# Minibinder interface with a UPF0033 domain-containing protein

The target was the UPF0033 domain-containing protein from Ostreibacterium oceani.

Target sequence: MPHAAETQTEPHCEPLCDGQATPFADETITEIVDARGLICPLPVLKTRLALSTMQSGQCVQVMATDATSQDDMPVFAELTGHTLRKKTTLHENGQAVFVYLFEAK

Starting binder sequence: MSEEMYERIMEAEERARETGNPEEFVELLRKIVDENPDPTEVAKFLNEMLDELIEQYRRNPSPEIIEMMKAVTAFFVRLLRKLKRR

This is the structural model for those sequences.
Amino acid sequence: MPHAAETQTEPHCEPLCDGQATPFADETITEIVDARGLICPLPVLKTRLALSTMQSGQCVQVMATDATSQDDMPVFAELTGHTLRKKTTLHENGQAVFVYLFEAK
Amino acid sequence: MSEEMYERIMEAEERARETGNPEEFVELLRKIVDENPDPTEVAKFLNEMLDELIEQYRRNPSPEIIEMMKAVTAFFVRLLRKLKRR
């Protein structure tokens, strides 16, 4: 168990599976897509795959570090008919993480 | 896009599944993108093709289906960026 410098059993392990707070806490999220570390076209492809399994109105949270996703995701939603409901940028160990919330059409 | 080209790319997709080599499929994608100056029409076609590939992937996942999905998505994103520049 070579864990962080802290050996406490403190609930700071409470960070969600992505290691960040839930930026869209008031949303019901059906799936989380972790595309951090992936480059174009993979963040878009993984988002598309997740949306293909969803019913209309369900939401997916997507996390990406490729800055080009900021240009790609809005136009992807527009052309495919899915809704990009929210987006925000978080920081994780000094790296920007772009987080998107899509609603399936 | 012509019905002829549609049939060619669908046949190339099938051959990619049979042989394990998607190179013919990717080359035809490039031709479709290069020969059609209307990026909106091509992007809609690529989205339809991706729908079909995703369905196949779910039934029978394979490396060549993954490569075809990645190629289609790469061309799709390229076209999306052209549309945004307007």
């Amino acid at each position: 168990m070579p864990h962080a410098a802290e050996t406490q059993t403190e609930p700071h392990c409470e960070p969600l599976c992505d290691g960040q707070a839930t930026p869209f806490a008031d949303e019901t999220i059906t799936e989380i897509v972790d595309a951090r570390g992936l480059i174009c076209p993979l963040p878009v492809l993984k988002t598309r795959l997740a949306l293909s399994t969803m019913q209309s109105g369900q939401c997916v949270q997507v996390m990406a570090t490729d800055a080009t996703s900021q240009d790609d995701m809005p136009v992807f939603a527009e052309l495919t008919g899915h809704t990009l409901r929210k987006k925000t940028t978080l920081h994780e160990n000094g790296q920007a993480v772009f987080v998107y919330l899509f609603e399936a059409k | 896009m012509s019905e002829e080209m549609y049939e060619r790319i669908m046949e190339a997709e099938e051959r990619a599944r049979e042989t394990g080599n998607p190179e013919e499929f990717v080359e035809l994608l490039r031709k479709i993108v290069d020969e059609n100056p209307d990026p909106t029409e091509v992007a809609k076609f690529l989205n339809e093709m991706l729908d079909e590939l995703i369905e196949q992937y779910r039934r029978n996942p394979s490396p060549e289906i993954i490569e075809m999905m990645k190629a289609v998505t790469a061309f799709f994103v390229r076209l999306l960026r052209k549309l945004k520049r307007r």

All structures here, and all gains, losses and ties in binding, were computed rather than measured.

## Around target Arg48, Pro41 and Val75

With N47W+A74E, the binder ranked below the starting design in predicted binding. On binder helix 3, Asn47 had hydrogen-bonded to target Arg48, whereas the bulky Trp47 lay against Arg48 and Thr80 without that bond. On helix 4, Glu74 touched target Pro41 as Ala74 had, but brought a charge to a nonpolar ring. Either change could have been the cost, and neither was kept.

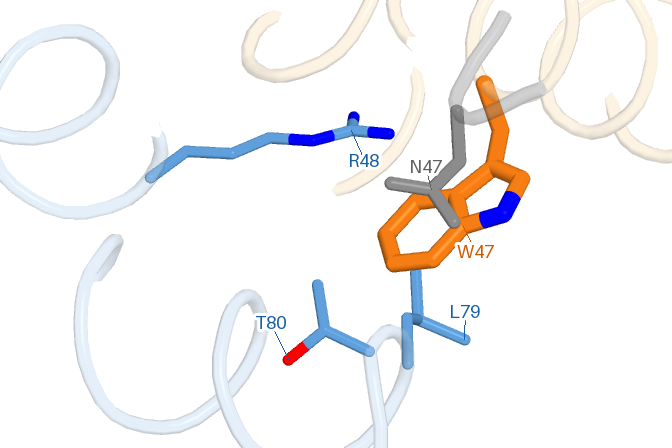
N47W beside target Arg48, Leu79 and Thr80, with the old side chain in gray, the new one in orange and target residues in blue. Dashes in these pictures mark polar contacts in a single prediction; the text follows the consensus of the predictions, so the two can differ.

E18R+K84A was likely a wash, so the starting design stayed. Binder position 18, on helix 1, had no stable contact with the target in either form. Lys84, on helix 4, had rested against target Asp71 and Val75, while Ala84 only grazed Val75. Binder Arg81 also lost its hydrogen bond to target Thr68. These contacts appeared dispensable in this setting.

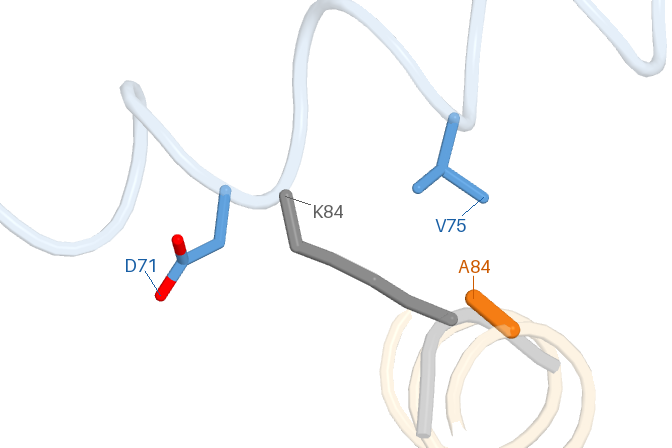
K84A with target Asp71 and Val75.

Following K70I+A74G, the complex showed improved predicted binding, and this candidate became the best design so far. Binder Lys70, on helix 4, had touched target Leu42, while Ile70 covered both Pro41 and Leu42. A branched hydrocarbon plausibly suited this nonpolar patch better than a flexible, charged chain. Gly74 gave up most of alanine's contact with target Pro41, but the effects of the two mutations were not separated.

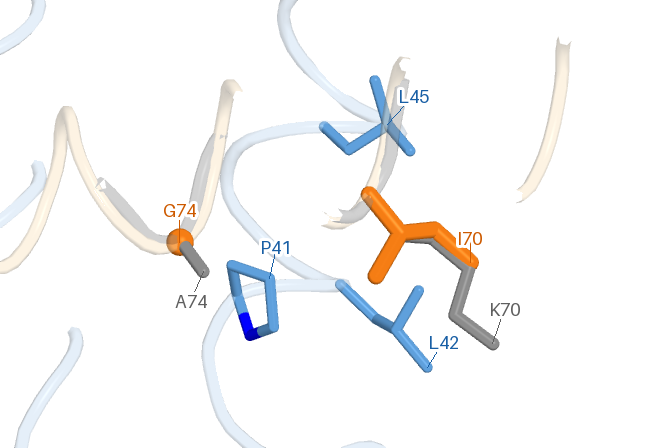
K70I+A74G with target Pro41, Leu42 and Leu45.

With N47G+I54T present, the binder's modelled hold on the target loosened sharply. Gly47 retained a backbone hydrogen bond to target Arg48 but could not supply the one from the asparagine side chain. Thr54, also on helix 3, still met target Leu49, though it put a hydroxyl where isoleucine had offered only hydrocarbon. Both changes may have hurt, and a new contact between binder Met69 and target Leu49 did not compensate.

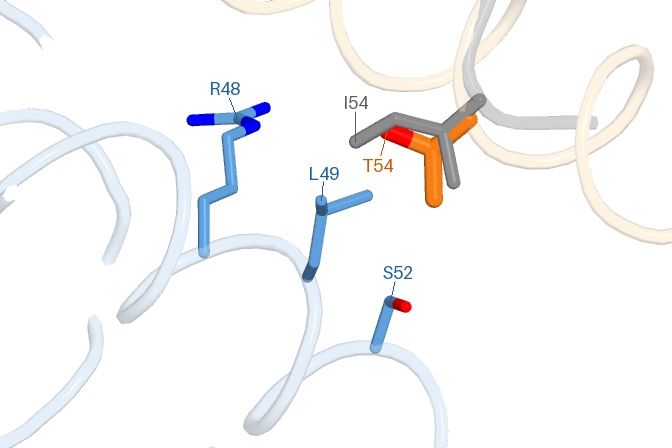
I54T with target Arg48, Leu49 and Ser52.

## The target helix from Thr68 to Thr80

Introducing D51E+L80K gave much looser predicted binding. Glu51, on helix 3, preserved the salt bridge that Asp51 had made to target Arg48, which made the helix 4 mutation the likelier cause. Binder Leu80 had sat against target Val75, Phe76 and Leu79. Lys80 kept only Val75 and paired with target Asp72, apparently a poor exchange for nonpolar packing. Binder Val77 also left target Cys40, and the Arg81 bond to target Thr68 and the Asn47 backbone bond to target Arg48 disappeared.

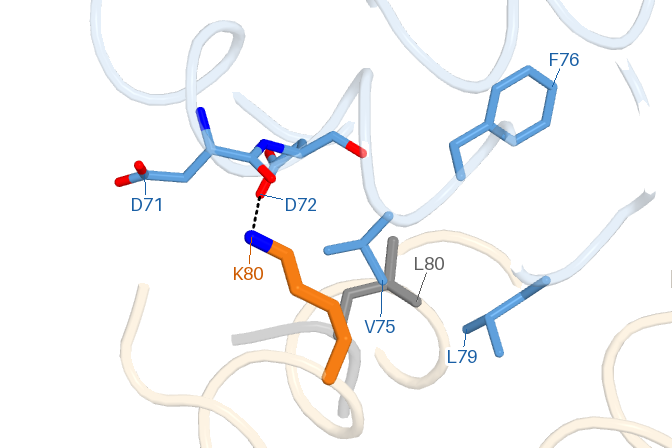
L80K with target Asp71, Asp72, Val75, Phe76 and Leu79.

What A43S+I54A+L80Q+K84E did to computed binding, relative to the best design so far, was reduce it. Ser43, on helix 3, lost a faint contact with target Leu79, and Ala54 only brushed target Leu49 and Ser52. Gln80, like lysine before it, kept target Val75 but let go of Phe76 and Leu79. Glu84 could not form the salt bridge that Lys84 had made to target Asp71. Thinner nonpolar packing was a reasonable explanation, although no single mutation could be blamed.

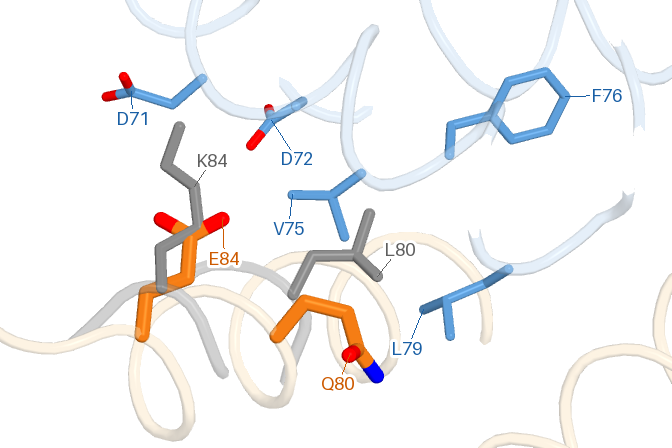
L80Q+K84E with target Asp71, Asp72, Val75, Phe76 and Leu79.

T73I+R81L, both on helix 4, was likely a major setback. Ile73 touched the same target residues as Thr73, namely Pro41, Val44 and Leu45. The clearer change was at binder Arg81, which had donated a hydrogen bond to target Thr68 and formed a salt bridge with Asp72. Leu81 could do neither and lay against target Asp71 instead. This acidic stretch seemed to need a positive partner, though a cost from Ile73 was not excluded.

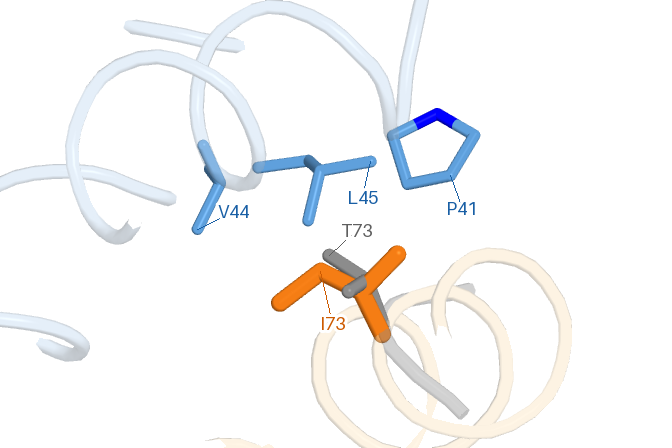
T73I with target Pro41, Val44 and Leu45.

After F76Y+R81N, the modelled complex showed impaired binding. Binder Tyr76, on helix 4, rested on target Leu79 just as phenylalanine had, gaining no bond through its hydroxyl. Asn81 hydrogen-bonded to target Asp72, but the salt bridge and the bond to Thr68 were gone. A short, neutral amide probably replaced only part of what the long, charged arginine had provided.

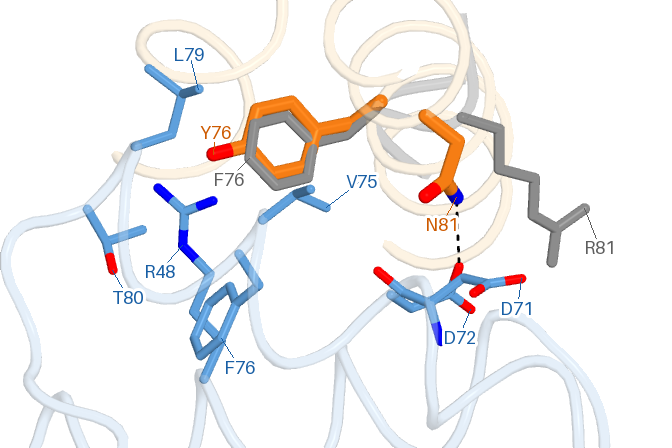
F76Y+R81N with target Arg48, Asp71, Asp72, Val75, Phe76, Leu79 and Thr80.

Once I70A+R81I was in place, the binder's predicted grip weakened greatly. Ala70 only skimmed target Pro41, Leu42 and Leu45, while Ile81 traded arginine's polar bonds for contact with target Asp71 and Val75. Nearby, binder Val77 lost target Cys40, Leu80 lost target Phe76, and Lys84 lost its salt bridge. Helix 4 thus seemed weakened at both ends of its binding face.

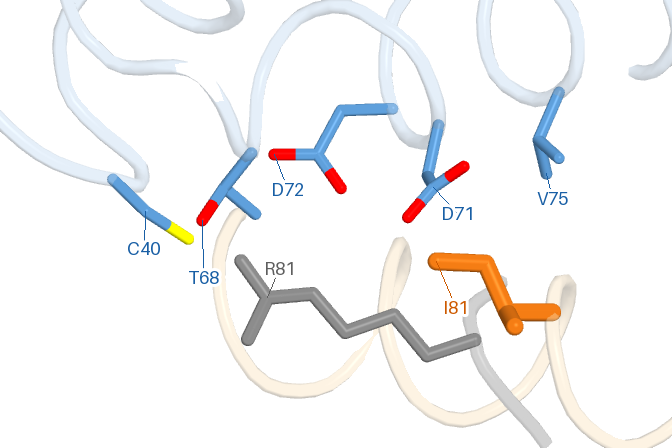
R81I with target Cys40, Thr68, Asp71, Asp72 and Val75.

When G74N+L80V was introduced, the prediction was looser binding. Asn74 made fuller contact with target Pro41 than glycine had. Val80, however, reached only target Val75 and no longer Phe76 or Leu79, and binder Lys84 slipped off Val75. Since valine is nonpolar too, the result suggested that position 80 needed length as well as hydrophobicity. The best design so far still carried only K70I+A74G.

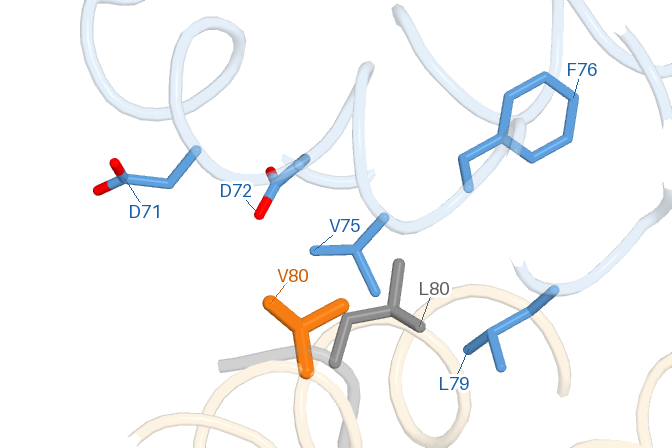
L80V with target Asp71, Asp72, Val75, Phe76 and Leu79.

## Binder helix 3 at target Leu49 and Ser52

What I54V+R58N did to predicted binding was improve it, and both mutations were carried forward. Val54 stayed nonpolar and touched target Arg48 as well as Leu49. Asn58 kept a hydrogen bond to target Ser52, though not arginine's bond to its backbone. Binder Tyr57 and Met69 now also met target Leu49, while Asn47 lost its backbone bond to target Arg48. The smaller side chains may have let their neighbors settle around Leu49.

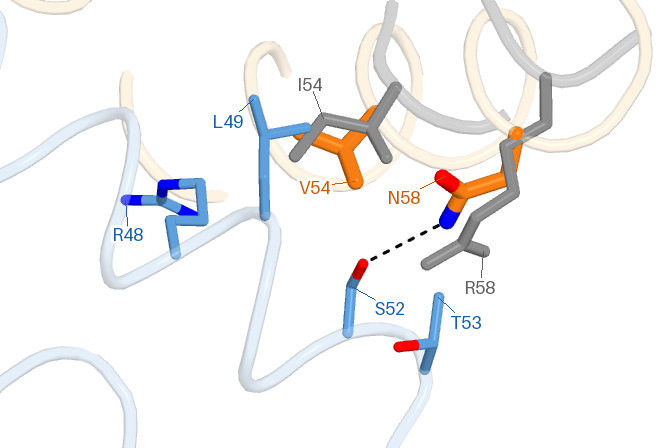
I54V+R58N with target Arg48, Leu49, Ser52 and Thr53.

## The nonpolar face of binder helix 4

With M69L+A71V+V77I+L80M, the binder likely ranked above the best design so far, and it took that place. Ile77 added target Pro41 to the Cys40 and Val44 that valine had touched. The long, flexible Met80 kept target Val75, Phe76 and Leu79 and extended to Asp72, and binder Leu83 gained target Leu79. Leu69 held target Leu45 but lost Leu49, while position 71 remained without a stable target contact. Fuller packing at 77 and 80 was a plausible source of the gain, though neither was tested alone.

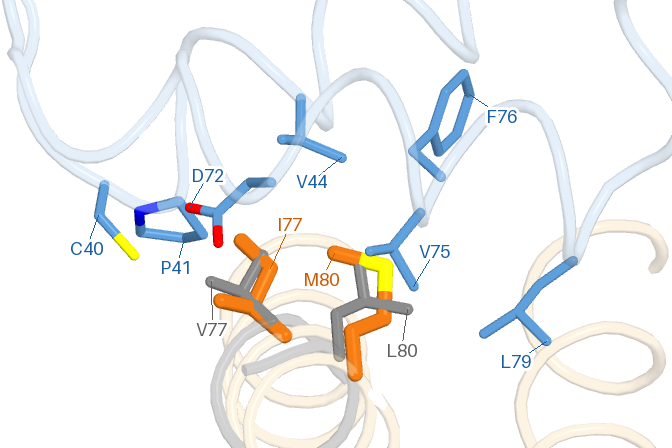
V77I+L80M with target Cys40, Pro41, Val44, Asp72, Val75, Phe76 and Leu79.

E41G+R59A+F76M+I77V was predicted to be a severe setback. The binder could not be placed reliably on the target, so contacts could not explain the result. Beforehand, binder Phe76 had touched target Leu79 and Ile77 had covered target Cys40, Pro41 and Val44, while Glu41 and Arg59 on helix 3 had no lasting target contact. Glycine may have destabilized that helix, or the aromatic ring may have been missed, but both ideas were speculative.

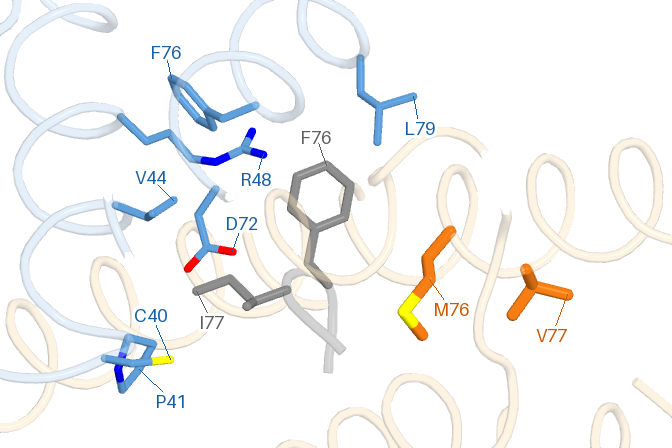
F76M+I77V laid onto the earlier design's pose, with target Cys40, Pro41, Val44, Arg48, Asp72, Phe76 and Leu79.

Following N58L+I66E+I77V+K84A, computed binding was essentially unchanged, and the mutations were not kept. Leu58 exchanged the hydrogen bond to target Ser52 for contact with Thr53, and position 66 engaged the target in neither form. Val77 lost target Pro41, while binder Met80 gained target Val44. Ala84 again left target Asp71 and scarcely reached Val75. Unless opposing effects cancelled, these positions had some latitude, and I77V alone was unlikely to explain the previous candidate.

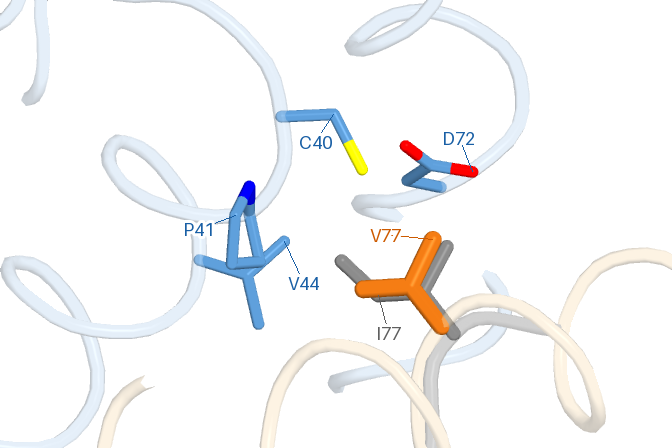
I77V with target Cys40, Pro41, Val44 and Asp72.

## Around target Leu45, Arg48 and Asp71

With V54Y+L69A+I70V+F76Y present, the binder's hold was expected to loosen. Tyr54 added target Ser52 to Arg48 and Leu49, but Ala69 almost lost target Leu45. Val70 kept target Pro41 and shifted from Leu42 to Leu45, and Tyr76 stayed on target Leu79. Binder Asn47 gained hydrogen bonds, while Lys84 left target Asp71. Trimming the side chains at 69 and 70 may have outweighed the new contacts, although either tyrosine could also have contributed.

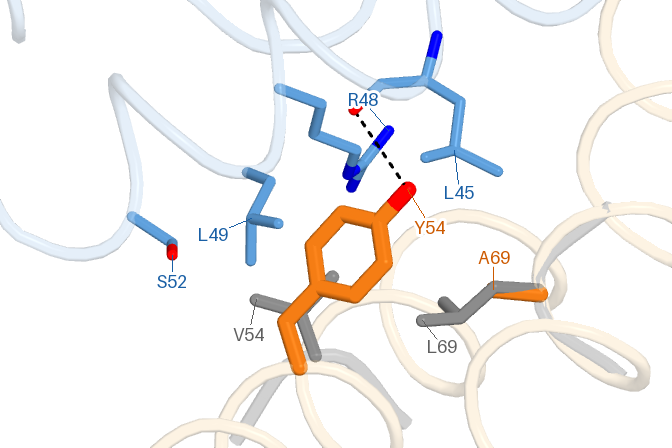
V54Y+L69A with target Leu45, Arg48, Leu49 and Ser52.

Introducing L50V+K84L led to weaker predicted binding. Val50, on helix 3, still touched target Arg48, and Leu84 kept target Val75 but not Asp71. Several other contacts lapsed: binder Val54 with target Arg48, Thr73 with target Val44, and Leu83 with target Leu79. Since candidates with alanine at 84 had been neutral, the shorter side chain at 50 was the likelier cause, perhaps by altering how the helices sat.

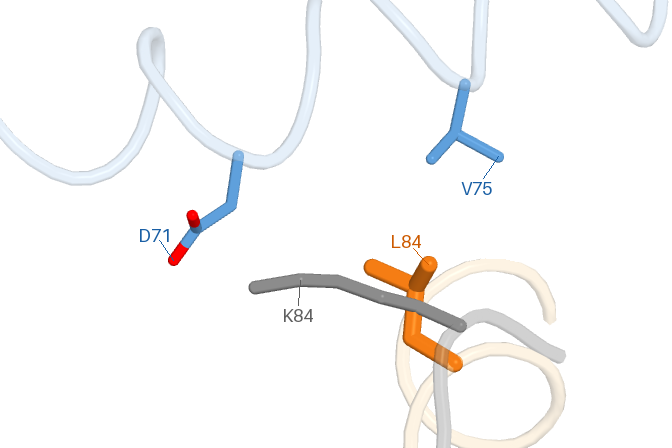
K84L with target Asp71 and Val75.

## The whole interface

The best design overall combined K70I+A74G, I54V+R58N and M69L+A71V+V77I+L80M. It was predicted to bind far better than the starting design, and its interface was modelled with confidence.

Final binder sequence: MSEEMYERIMEAEERARETGNPEEFVELLRKIVDENPDPTEVAKFLNEMLDELVEQYNRNPSPEIIEMLIVVTGFFIRLMRKLKRR

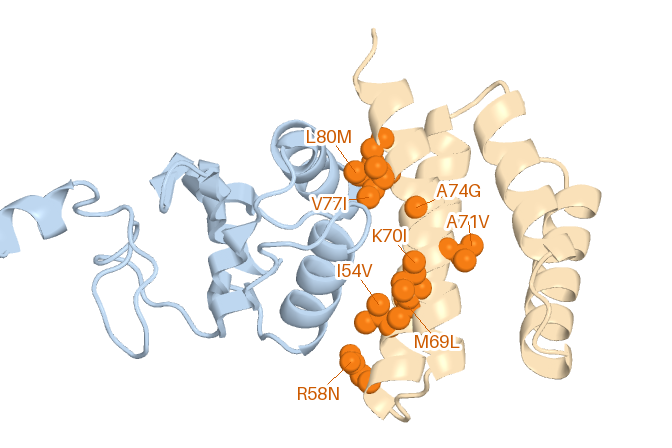
The final complex, with the target in pale blue, the binder in pale orange and side chains that differ from the start as orange spheres.

The predictions favored a nonpolar face on binder helix 4. Leu69, Ile70 and isoleucine or valine at 77, together with Thr73, covered the target patch from Cys40 to Leu45, with a small residue at 74. Position 80 did best with a long nonpolar side chain, methionine or leucine, spanning target Val75, Phe76 and Leu79. Binder Phe76 and Leu83 added cover for that leucine. On helix 3, Leu50, Val54 and Tyr57 lined target Arg48 and Leu49.

They also favored polar partners for the target's charges: binder Arg81 for target Asp72 and nearby Thr68, and binder Asn47 and Asp51 for target Arg48. Binder positions 58 and 84 looked more tolerant.

The predictions argued against replacing binder Arg81 or Asn47, placing short or polar residues at 80, moving away from valine or isoleucine at 54 or phenylalanine at 76, and trimming 50, 69 or 70. Every candidate carried several mutations, so each of these preferences remained an inference.